Client: My target is an IclR family transcriptional regulator from Kocuria, possibly just one domain of it: MQNQDLERKPAYSLQSVDNVLRLLQMLRDSGGVRLKDVAQELGVAPSTAHRLLSMLVYRGFAVQDDSRRYLAGPGLGVSVPETGSHSRLRALVQPYLELLSERTHETTNLMVRVGTTVRFLSSVEGAGLLKVGDRRGAVLPAAATSAGKILLSYLSEEDLVRLYRTSSARTVGEYLDEADFRSFVRSLAMIRSVGLAFNREEAERGVSAVACAVRDPQGRALAALSVSVPAQRGAVIEDPSVVRALREVCREIEGEIAAELESGEPRRDGR

The starting binder is a nanobody: EVQLVESGGGLVQAGGSLRLSCVASGITFSMPMMAWYRQPPGNERDWVATILLSQQYYADSVKGRFTVSRDNAKNTLYLQMNSLEPEDTATYYCWDDSRKIWGQGTLVTVSS

The predicted pose of the binder on its target:
């Protein structure tokens, strides 16, 4: 067989365009890539890989996380493959999400922060006809979501400067000038002390939410749980029974995480 | 339209007490999350205390000395400040978290 014309490279291909399209495929198909691996996979110099990734970050197709990995950004519009640690966390938390949704009758979510974004690892839809839908795989700005706000509140000011006061932040449209940044840091101090964050249609019109963090024994925020409601039921996120249920569930999960680490036992499904 | 007006600030000697009030006008419905902030001279505005529903939260620097409370019938948030120290000198601001609005501030000066 002479060739496979359906898969042949176009006769007038542009190498830089082909490289960026292949990089987009890598971001779609993996839980994240590092600069070195991109350079190796594409067969380009590290400086070339950096320029490609910088353009993808600039246009919102990629984000860089705290460990210098690049993940699919909001502009790519696809579900991000789950990492192994996120898969174990989701398995541990899932029964608690279901319990919380049953008790509140609302949609509940497990979310993690990646750079200036949050990602939904899991959702359990509420019972009513009017409800917030399943958001697994969605990516939203962290500063605008209840989950993002509570997760950011556990970061040092140095980390917040790196996320919001740099050229990278300008590139992704998340840069905060000095006044806005100081205001933002002040709000996070209250949020950390209270242990809850609220979002009243700030990330998405028609959606309000309240979130609480799940932390490891060292106090690092691993994830957030949220209760999200249609704005027509916005008062629900401030309902004492909902707030109490959310806090209790988060504490129980933290207790299970601590027990697993202390015992050294493998995590069980459904715990 | 909701407006927040603080009052009760003034000059007090160290070890003394003051009670601040923040009256919400224009709307009388629920204020589930309200807070006090303060801005020391030449510094940024810092969080002091929050009341969320029936629970109170405090910055470490004021725990045990300050008490936040509210009277829903009067739409008023209070800050009782006891055992005042010169470091408590600041303009104190009321914050409504649900509506994202600030009051105008009331000055507290604690002399040594």
């Amino acid at each position: 067989m002479q060739n496979q014309d359906l898969e042949r490279k176009p006769a007038y291909s542009l190498q830089s365009v082909d490289n960026v399209l292949r990089l987009l495929q890598m971001l779609r198909d993996s839980g994240g890539v590092r600069l070195k691996d991109v350079a190796q996979e594409l067969g380009v110099a590290p400086s070339t890989a950096h320029r490609l990734l910088s353009m993808l970050v600039y246009r919102g197709f990629a984000v860089q996380d705290d460990s210098r990995r690049y993940l699919a950004g909001p502009g790519l519009g696809v579900s991000v493959p789950e990492t192994g640690s996120h898969s174990r966390l989701r398995a541990l938390v899932q029964p608690y999400l279901e319990l919380l949704s049953e008790r509140t009758h609302e949609t509940t979510n497990l979310m993690v922060r990646v750079g200036t974004t949050v990602r939904f690892l899991s959702s359990v839809e509420g019972a009513g006809l009017l409800k917030v839908g399943d958001r697994r795989g969605a990516v939203l700005p962290a500063a605008a979501t209840s989950a993002g706000k509570i997760l950011l509140s556990y970061l040092s000011e140095e980390d917040l400067v790196r996320l919001y006061r740099t050229s990278s932040a300008r590139t992704v449209g998340e840069y905060l000038d000095e006044a806005d940044f100081r205001s933002f840091v002040r709000s996070l101090a209250m949020i950390r002390s209270v242990g809850l964050a609220f979002n009243r249609e700030e990330a998405e019109r028609g959606v309000s939410a309240v979130a609480c963090a799940v932390r490891d024994p060292q106090g690092r925020a691993l994830a957030a749980l949220s209760v999200s409601v249609p704005a027509q039921r916005g008062a629900v996120i401030e309902d004492p029974s909902v707030v109490r249920a959310l806090r209790e569930v988060c504490r129980e999960i933290e207790g299970e995480i601590a027990a697993e680490l202390e015992s050294g036992e493998p995590r069980r499904d459904g715990r | 339209e909701v407006q927040l007006v603080e009052s009760g600030g003034g000059l007090v000697q160290a070890g003394g007490s003051l009670r601040l009030s923040c009256v919400a006008s224009g709307i009388t419905f629920s204020m589930p999350m309200m807070a006090w902030y303060r801005q020391p001279p030449g510094n940024e505005r810092d969080w002091v205390a929050t009341i969320l529903l029936s629970q109170q939260y405090y910055a470490d620097s004021v725990k045990g000395r300050f008490t936040v409370s509210r009277d829903n019938a009067k739409n008023t948030l209070y800050l009782q400040m006891n055992s005042l120290e010169p470091e408590d000198t600041a303009t104190y601001y009321c914050w409504d978290d649900s509506r994202k609005i600030w009051g105008q501030g009331t000055l507290v000066t604690v002399s040594s």

How does it sit?

Consultant: All structures and outcomes here are computed, so "better" reflects a prediction and never a measured affinity. Numbering is sequential along each chain, with no antibody scheme.

The binder's M33, W47, T50 and Y57 cover a hydrophobic patch made of the target's M190, V194 and F198. Around it, the binder's E44 forms salt bridges with the target's R182 and R186, D97 pairs with R200, and Y57 hydrogen-bonds to R247. The binder's P32 and S98 meet the target's E238, while L53 rests against P240 and V243.

Client: Taking the best design so far as the template each time, what does T50I do?

Consultant: It is predicted to diminish binding. Isoleucine at this CDR2 position touches the target's M190 and V194, as threonine does. The binder's L52 gains contact with V194, but its M33 loses M190, so the extra bulk may disturb neighboring side chains.

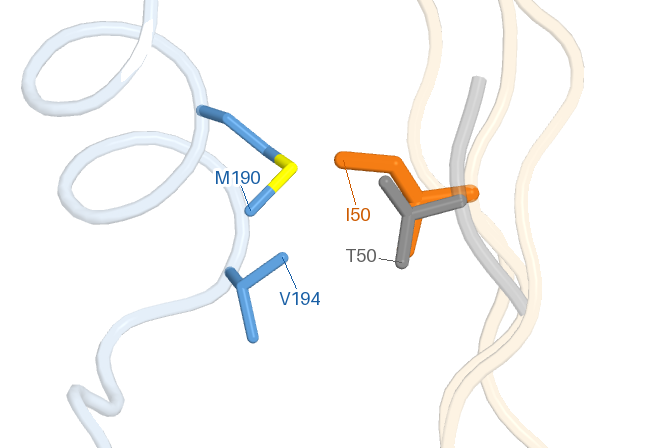
T50I beside the target's M190 and V194, with the old side chain gray, the new one orange and target residues blue. The close-ups each come from a single predicted structure, whose polar contacts are dashed; a bond that most other predictions lack is treated as absent in the text.

Client: And the smaller T50S?

Consultant: Predicted binding is reduced. Serine keeps the target's M190 but loses V194, and new contacts elsewhere, including the binder's Y37 with the target's R186, do not compensate. Threonine seems the best size of the three, so it stays.

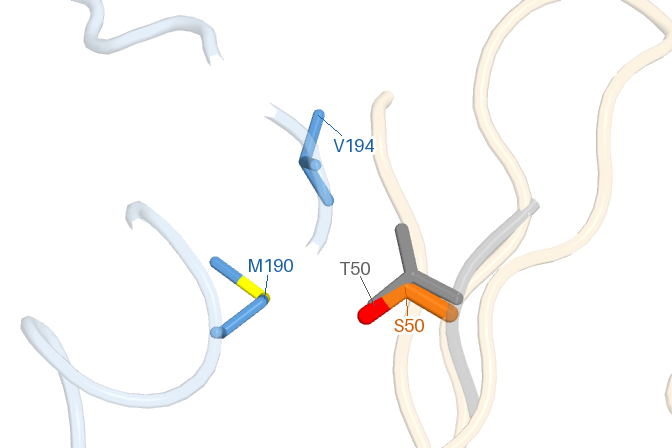
T50S with the target's M190 and V194.

Client: What about L53R, also in CDR2?

Consultant: That mutation is predicted to boost binding. Arginine gives up leucine's contact with the target's V243, keeps P240 and donates a hydrogen bond to the backbone of E238. Leucine's side chain cannot do that, which may explain the gain, even though the binder's S98 loses its own bond to E238. This design becomes the template.

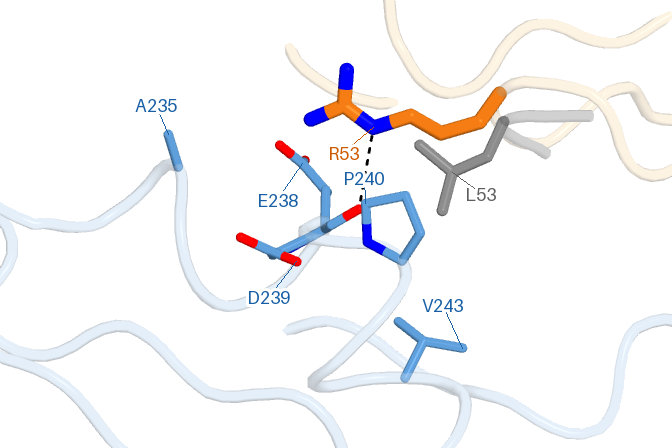
L53R among the target's A235, E238, D239, P240 and V243.

Client: How does D97N fare in CDR3?

Consultant: It is far less likely to bind, by the model. Aspartate holds the target's R200 through a salt bridge and a backbone hydrogen bond. Asparagine has nearly the same shape but no charge, and the design has no reliable docked position, suggesting that the charge matters.

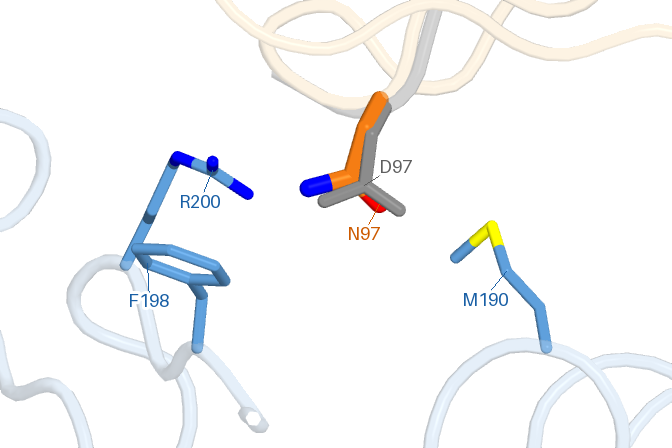
D97N laid onto the earlier design's pose, with the target's M190, F198 and R200.

Client: What happens with P32H in CDR1?

Consultant: It is predicted to impair binding. Histidine keeps proline's contact with the target's E238 and adds a hydrogen bond to it, so the contacts do not explain the loss. Proline's rigidity may help shape the loop, and it stays.

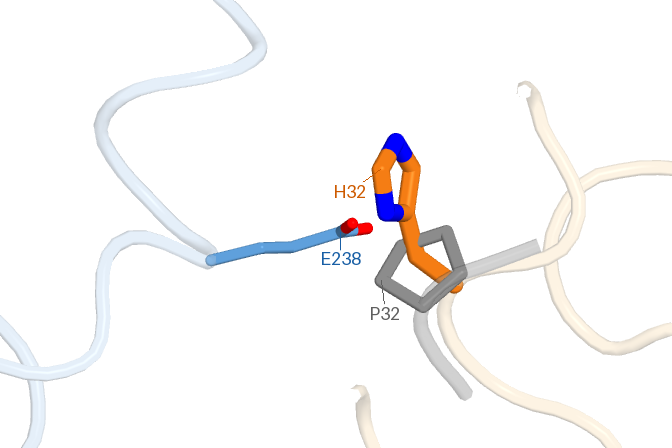
P32H next to the target's E238.

Client: Suppose the charge at 53 is reversed, with R53E?

Consultant: Predicted binding is reduced. Glutamate still lies against the target's P240 but cannot donate the hydrogen bond to the E238 backbone, although the binder's S98 regains its bond to that residue. A negative charge probably also sits poorly near the target's acidic E238 and D239.

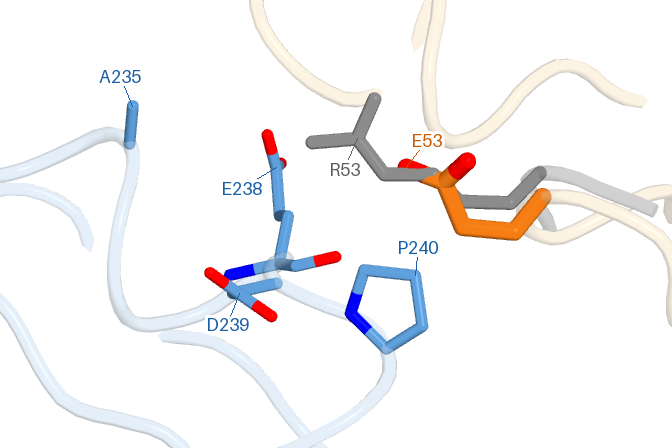
R53E with the target's A235, E238, D239 and P240.

Client: And Q55E, further along CDR2?

Consultant: Predicted binding is improved. Glutamine has no consistent contact with the target, while glutamate just grazes its R247. So light a touch explains little, but attraction between opposite charges is a plausible cause. The template now carries R53 and E55.

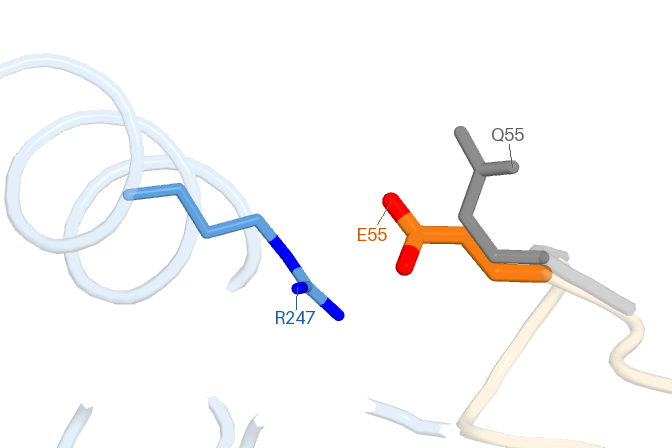
Q55E near the target's R247.

Client: What does D97I do?

Consultant: It is predicted to diminish binding sharply. Isoleucine cannot replace aspartate's salt bridge to the target's R200, and no dependable complex emerges. A hydrophobic side chain appears to be no substitute, even with the target's M190 nearby.

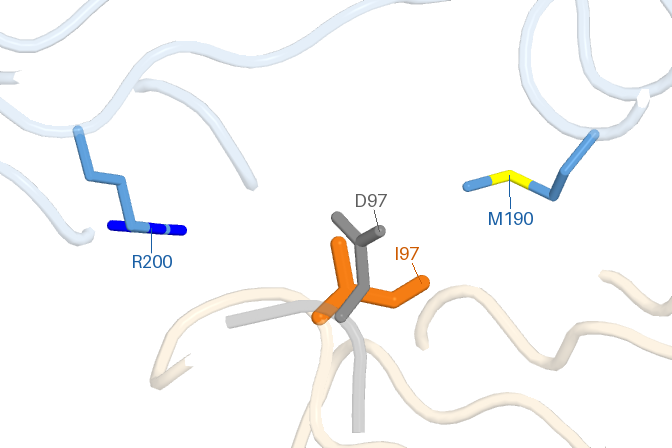
D97I with the target's M190 and R200.

Client: How about S98D, next door?

Consultant: This design is less likely to bind, by the model. The template's serine rests against the target's R200. Aspartate adds a salt bridge there, but also brings its charge close to the target's E238, and that repulsion may outweigh the gain. The binder's E44 also loses some contact with the target's R182.

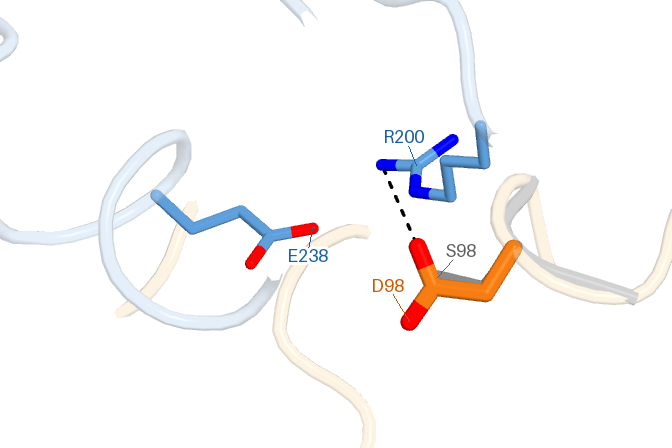
S98D with the target's R200 and E238.

Client: And D97A?

Consultant: Predicted binding is greatly reduced. Alanine removes the carboxylate that pairs with the target's R200, and again the binder finds no convincing placement. Similar, hydrophobic and small replacements all fare this way, which points to the negative charge as what this position needs.

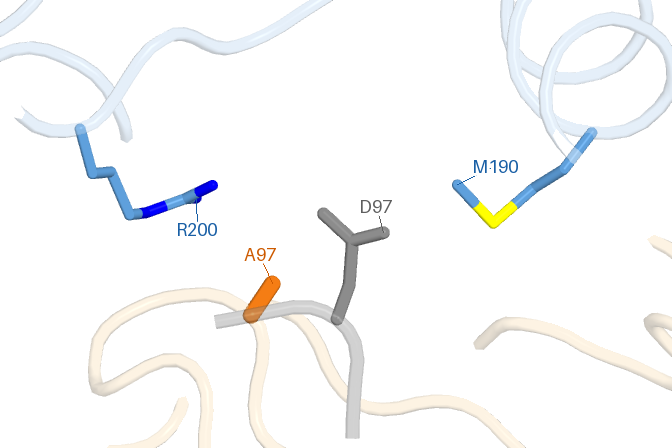
D97A beside the target's M190 and R200.

Client: What about S98E?

Consultant: It is predicted to impair binding. Glutamate touches the target's R200, as serine does, without forming a salt bridge, and the binder's E44 loses its salt bridge to the target's R182. The added charge seems to bring no benefit.

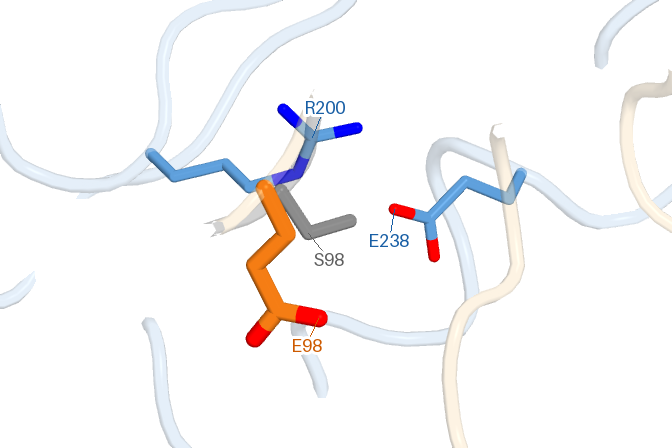
S98E with the target's R200 and E238.

Client: And the uncharged S98L?

Consultant: Predicted binding is reduced here too. Despite its size, leucine only brushes the target's R200, where serine makes firmer contact. Charge therefore cannot explain all three results, and I infer that this spot suits a small, neutral, polar residue. Serine stays.

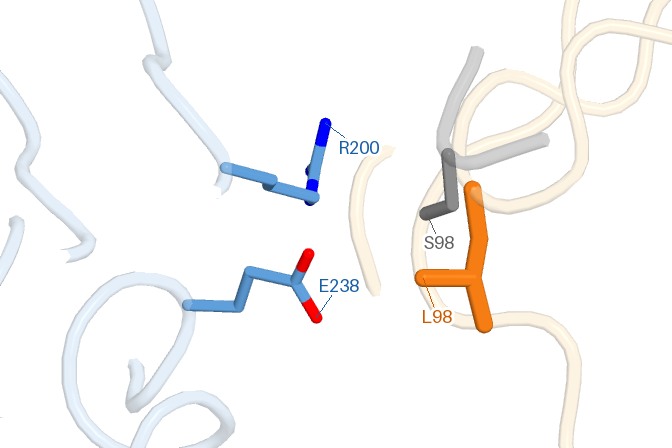
S98L near the target's R200 and E238.

Client: Back in CDR2, what does Y57Q do?

Consultant: It is predicted to diminish binding substantially. Tyrosine both lies against the target's V194 and hydrogen-bonds to R247. Glutamine does neither and touches S193 instead. The binder's L52 and W95 gain hydrophobic contacts, but its E44 comes near the target's like-charged E178. The long aromatic side chain seems hard to replace.

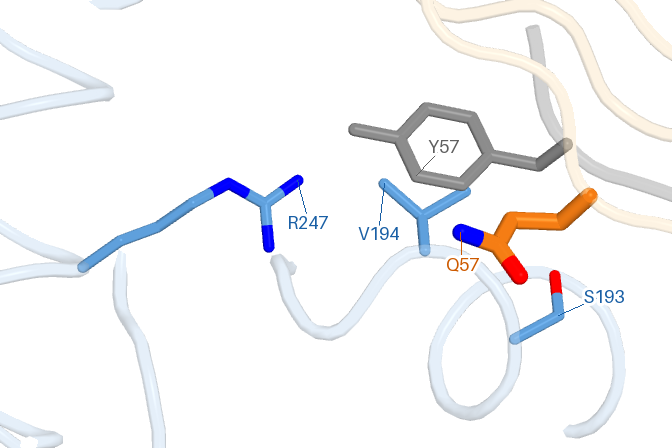
Y57Q with the target's S193, V194 and R247.

Client: How does L52A fare?

Consultant: It is much less likely to bind, by the model. In the template, this CDR2 leucine sits against the target's F198, and with alanine there is no trustworthy binding arrangement. Leucine may complete the hydrophobic patch or support the loop's shape; this mutation cannot separate the two.

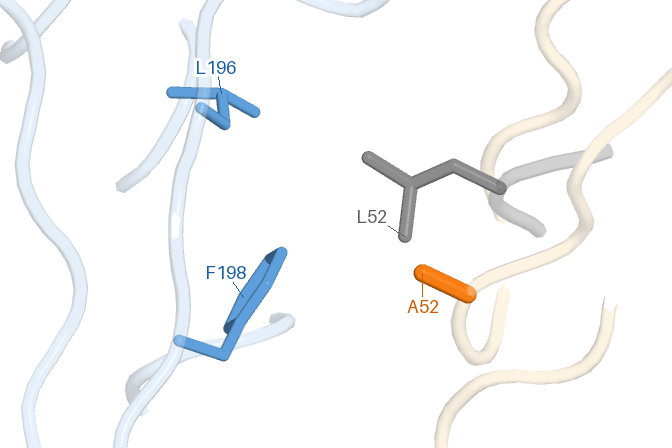
L52A by the target's L196 and F198.

Client: What about R53H?

Consultant: It is predicted to improve binding. Histidine keeps arginine's hydrogen bond to the target's E238 backbone and its contact with P240. The binder's S98 regains its bond to E238 and D97 its backbone bond to R200, while a few contacts fade, including L52 with the target's F198. A compact donor may let these polar contacts coexist. H53 joins E55 in the template.

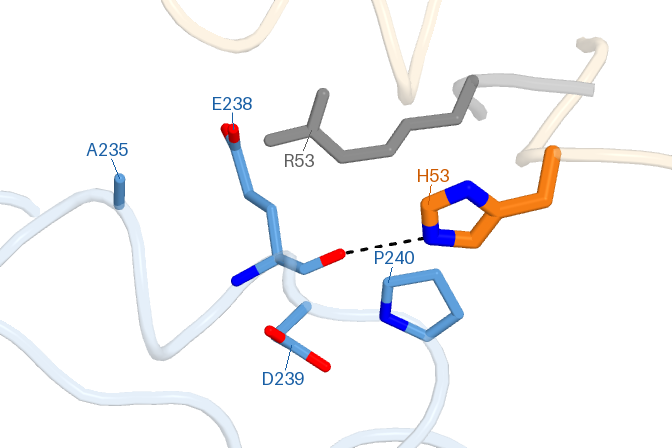
R53H among the target's A235, E238, D239 and P240.

Client: And Y57N?

Consultant: Predicted binding is reduced. Like glutamine, asparagine touches the target's S193 and loses both V194 and R247. The binder's Y37 and R45 gain contact with the target's R186, though it is unclear why the penalty is smaller than with glutamine. Tyrosine stays.

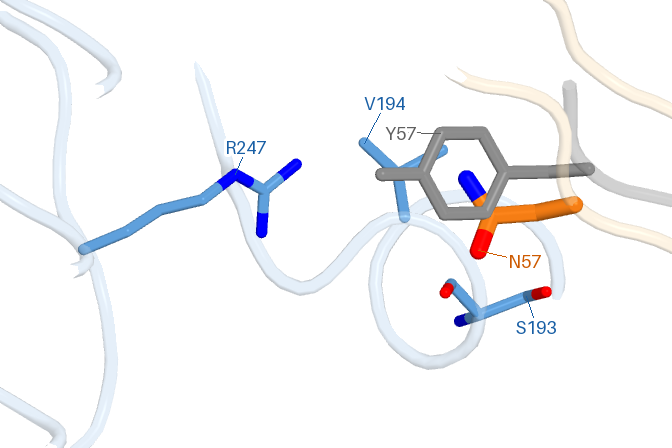
Y57N with the target's S193, V194 and R247.

Client: Which design comes out best overall?

Consultant: The one with L53H and Q55E relative to the start: EVQLVESGGGLVQAGGSLRLSCVASGITFSMPMMAWYRQPPGNERDWVATILHSEQYYADSVKGRFTVSRDNAKNTLYLQMNSLEPEDTATYYCWDDSRKIWGQGTLVTVSS

It is predicted to bind far better than the starting design, and its interface is modelled with confidence. In this complex, the binder's E55 forms a salt bridge with the target's R247.

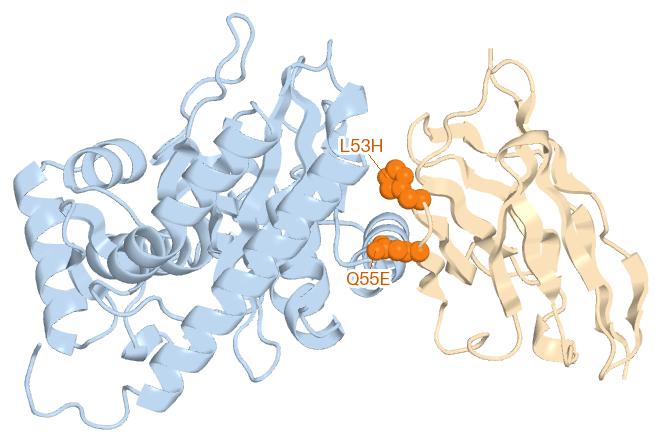
The whole final complex, with the target pale blue, the binder pale orange and the side chains that differ from the start as orange spheres.

Client: So what does this target want from a binder?

Consultant: The predictions favor a covered hydrophobic patch ringed by acidic side chains facing the target's arginines. On the binder, that means aspartate at 97 for R200, glutamate at 55 for R247, and tyrosine at 57 to span V194 and R247. Position 53 favors a hydrogen-bond donor for the E238 backbone, with histidine the best tried. Keep threonine at 50, leucine at 52, proline at 32 and serine at 98. The binder's M33, W47 and E44 also carry the modelled interface, though no mutation tests them.

The predictions argue most strongly against neutralizing D97, trimming L52 or giving up the ring at 57. They also disfavor acids at 53 and 98, near the target's E238, and a bulkier or smaller residue at 50. An extra hydrogen bond or salt bridge alone does not guarantee better predicted binding.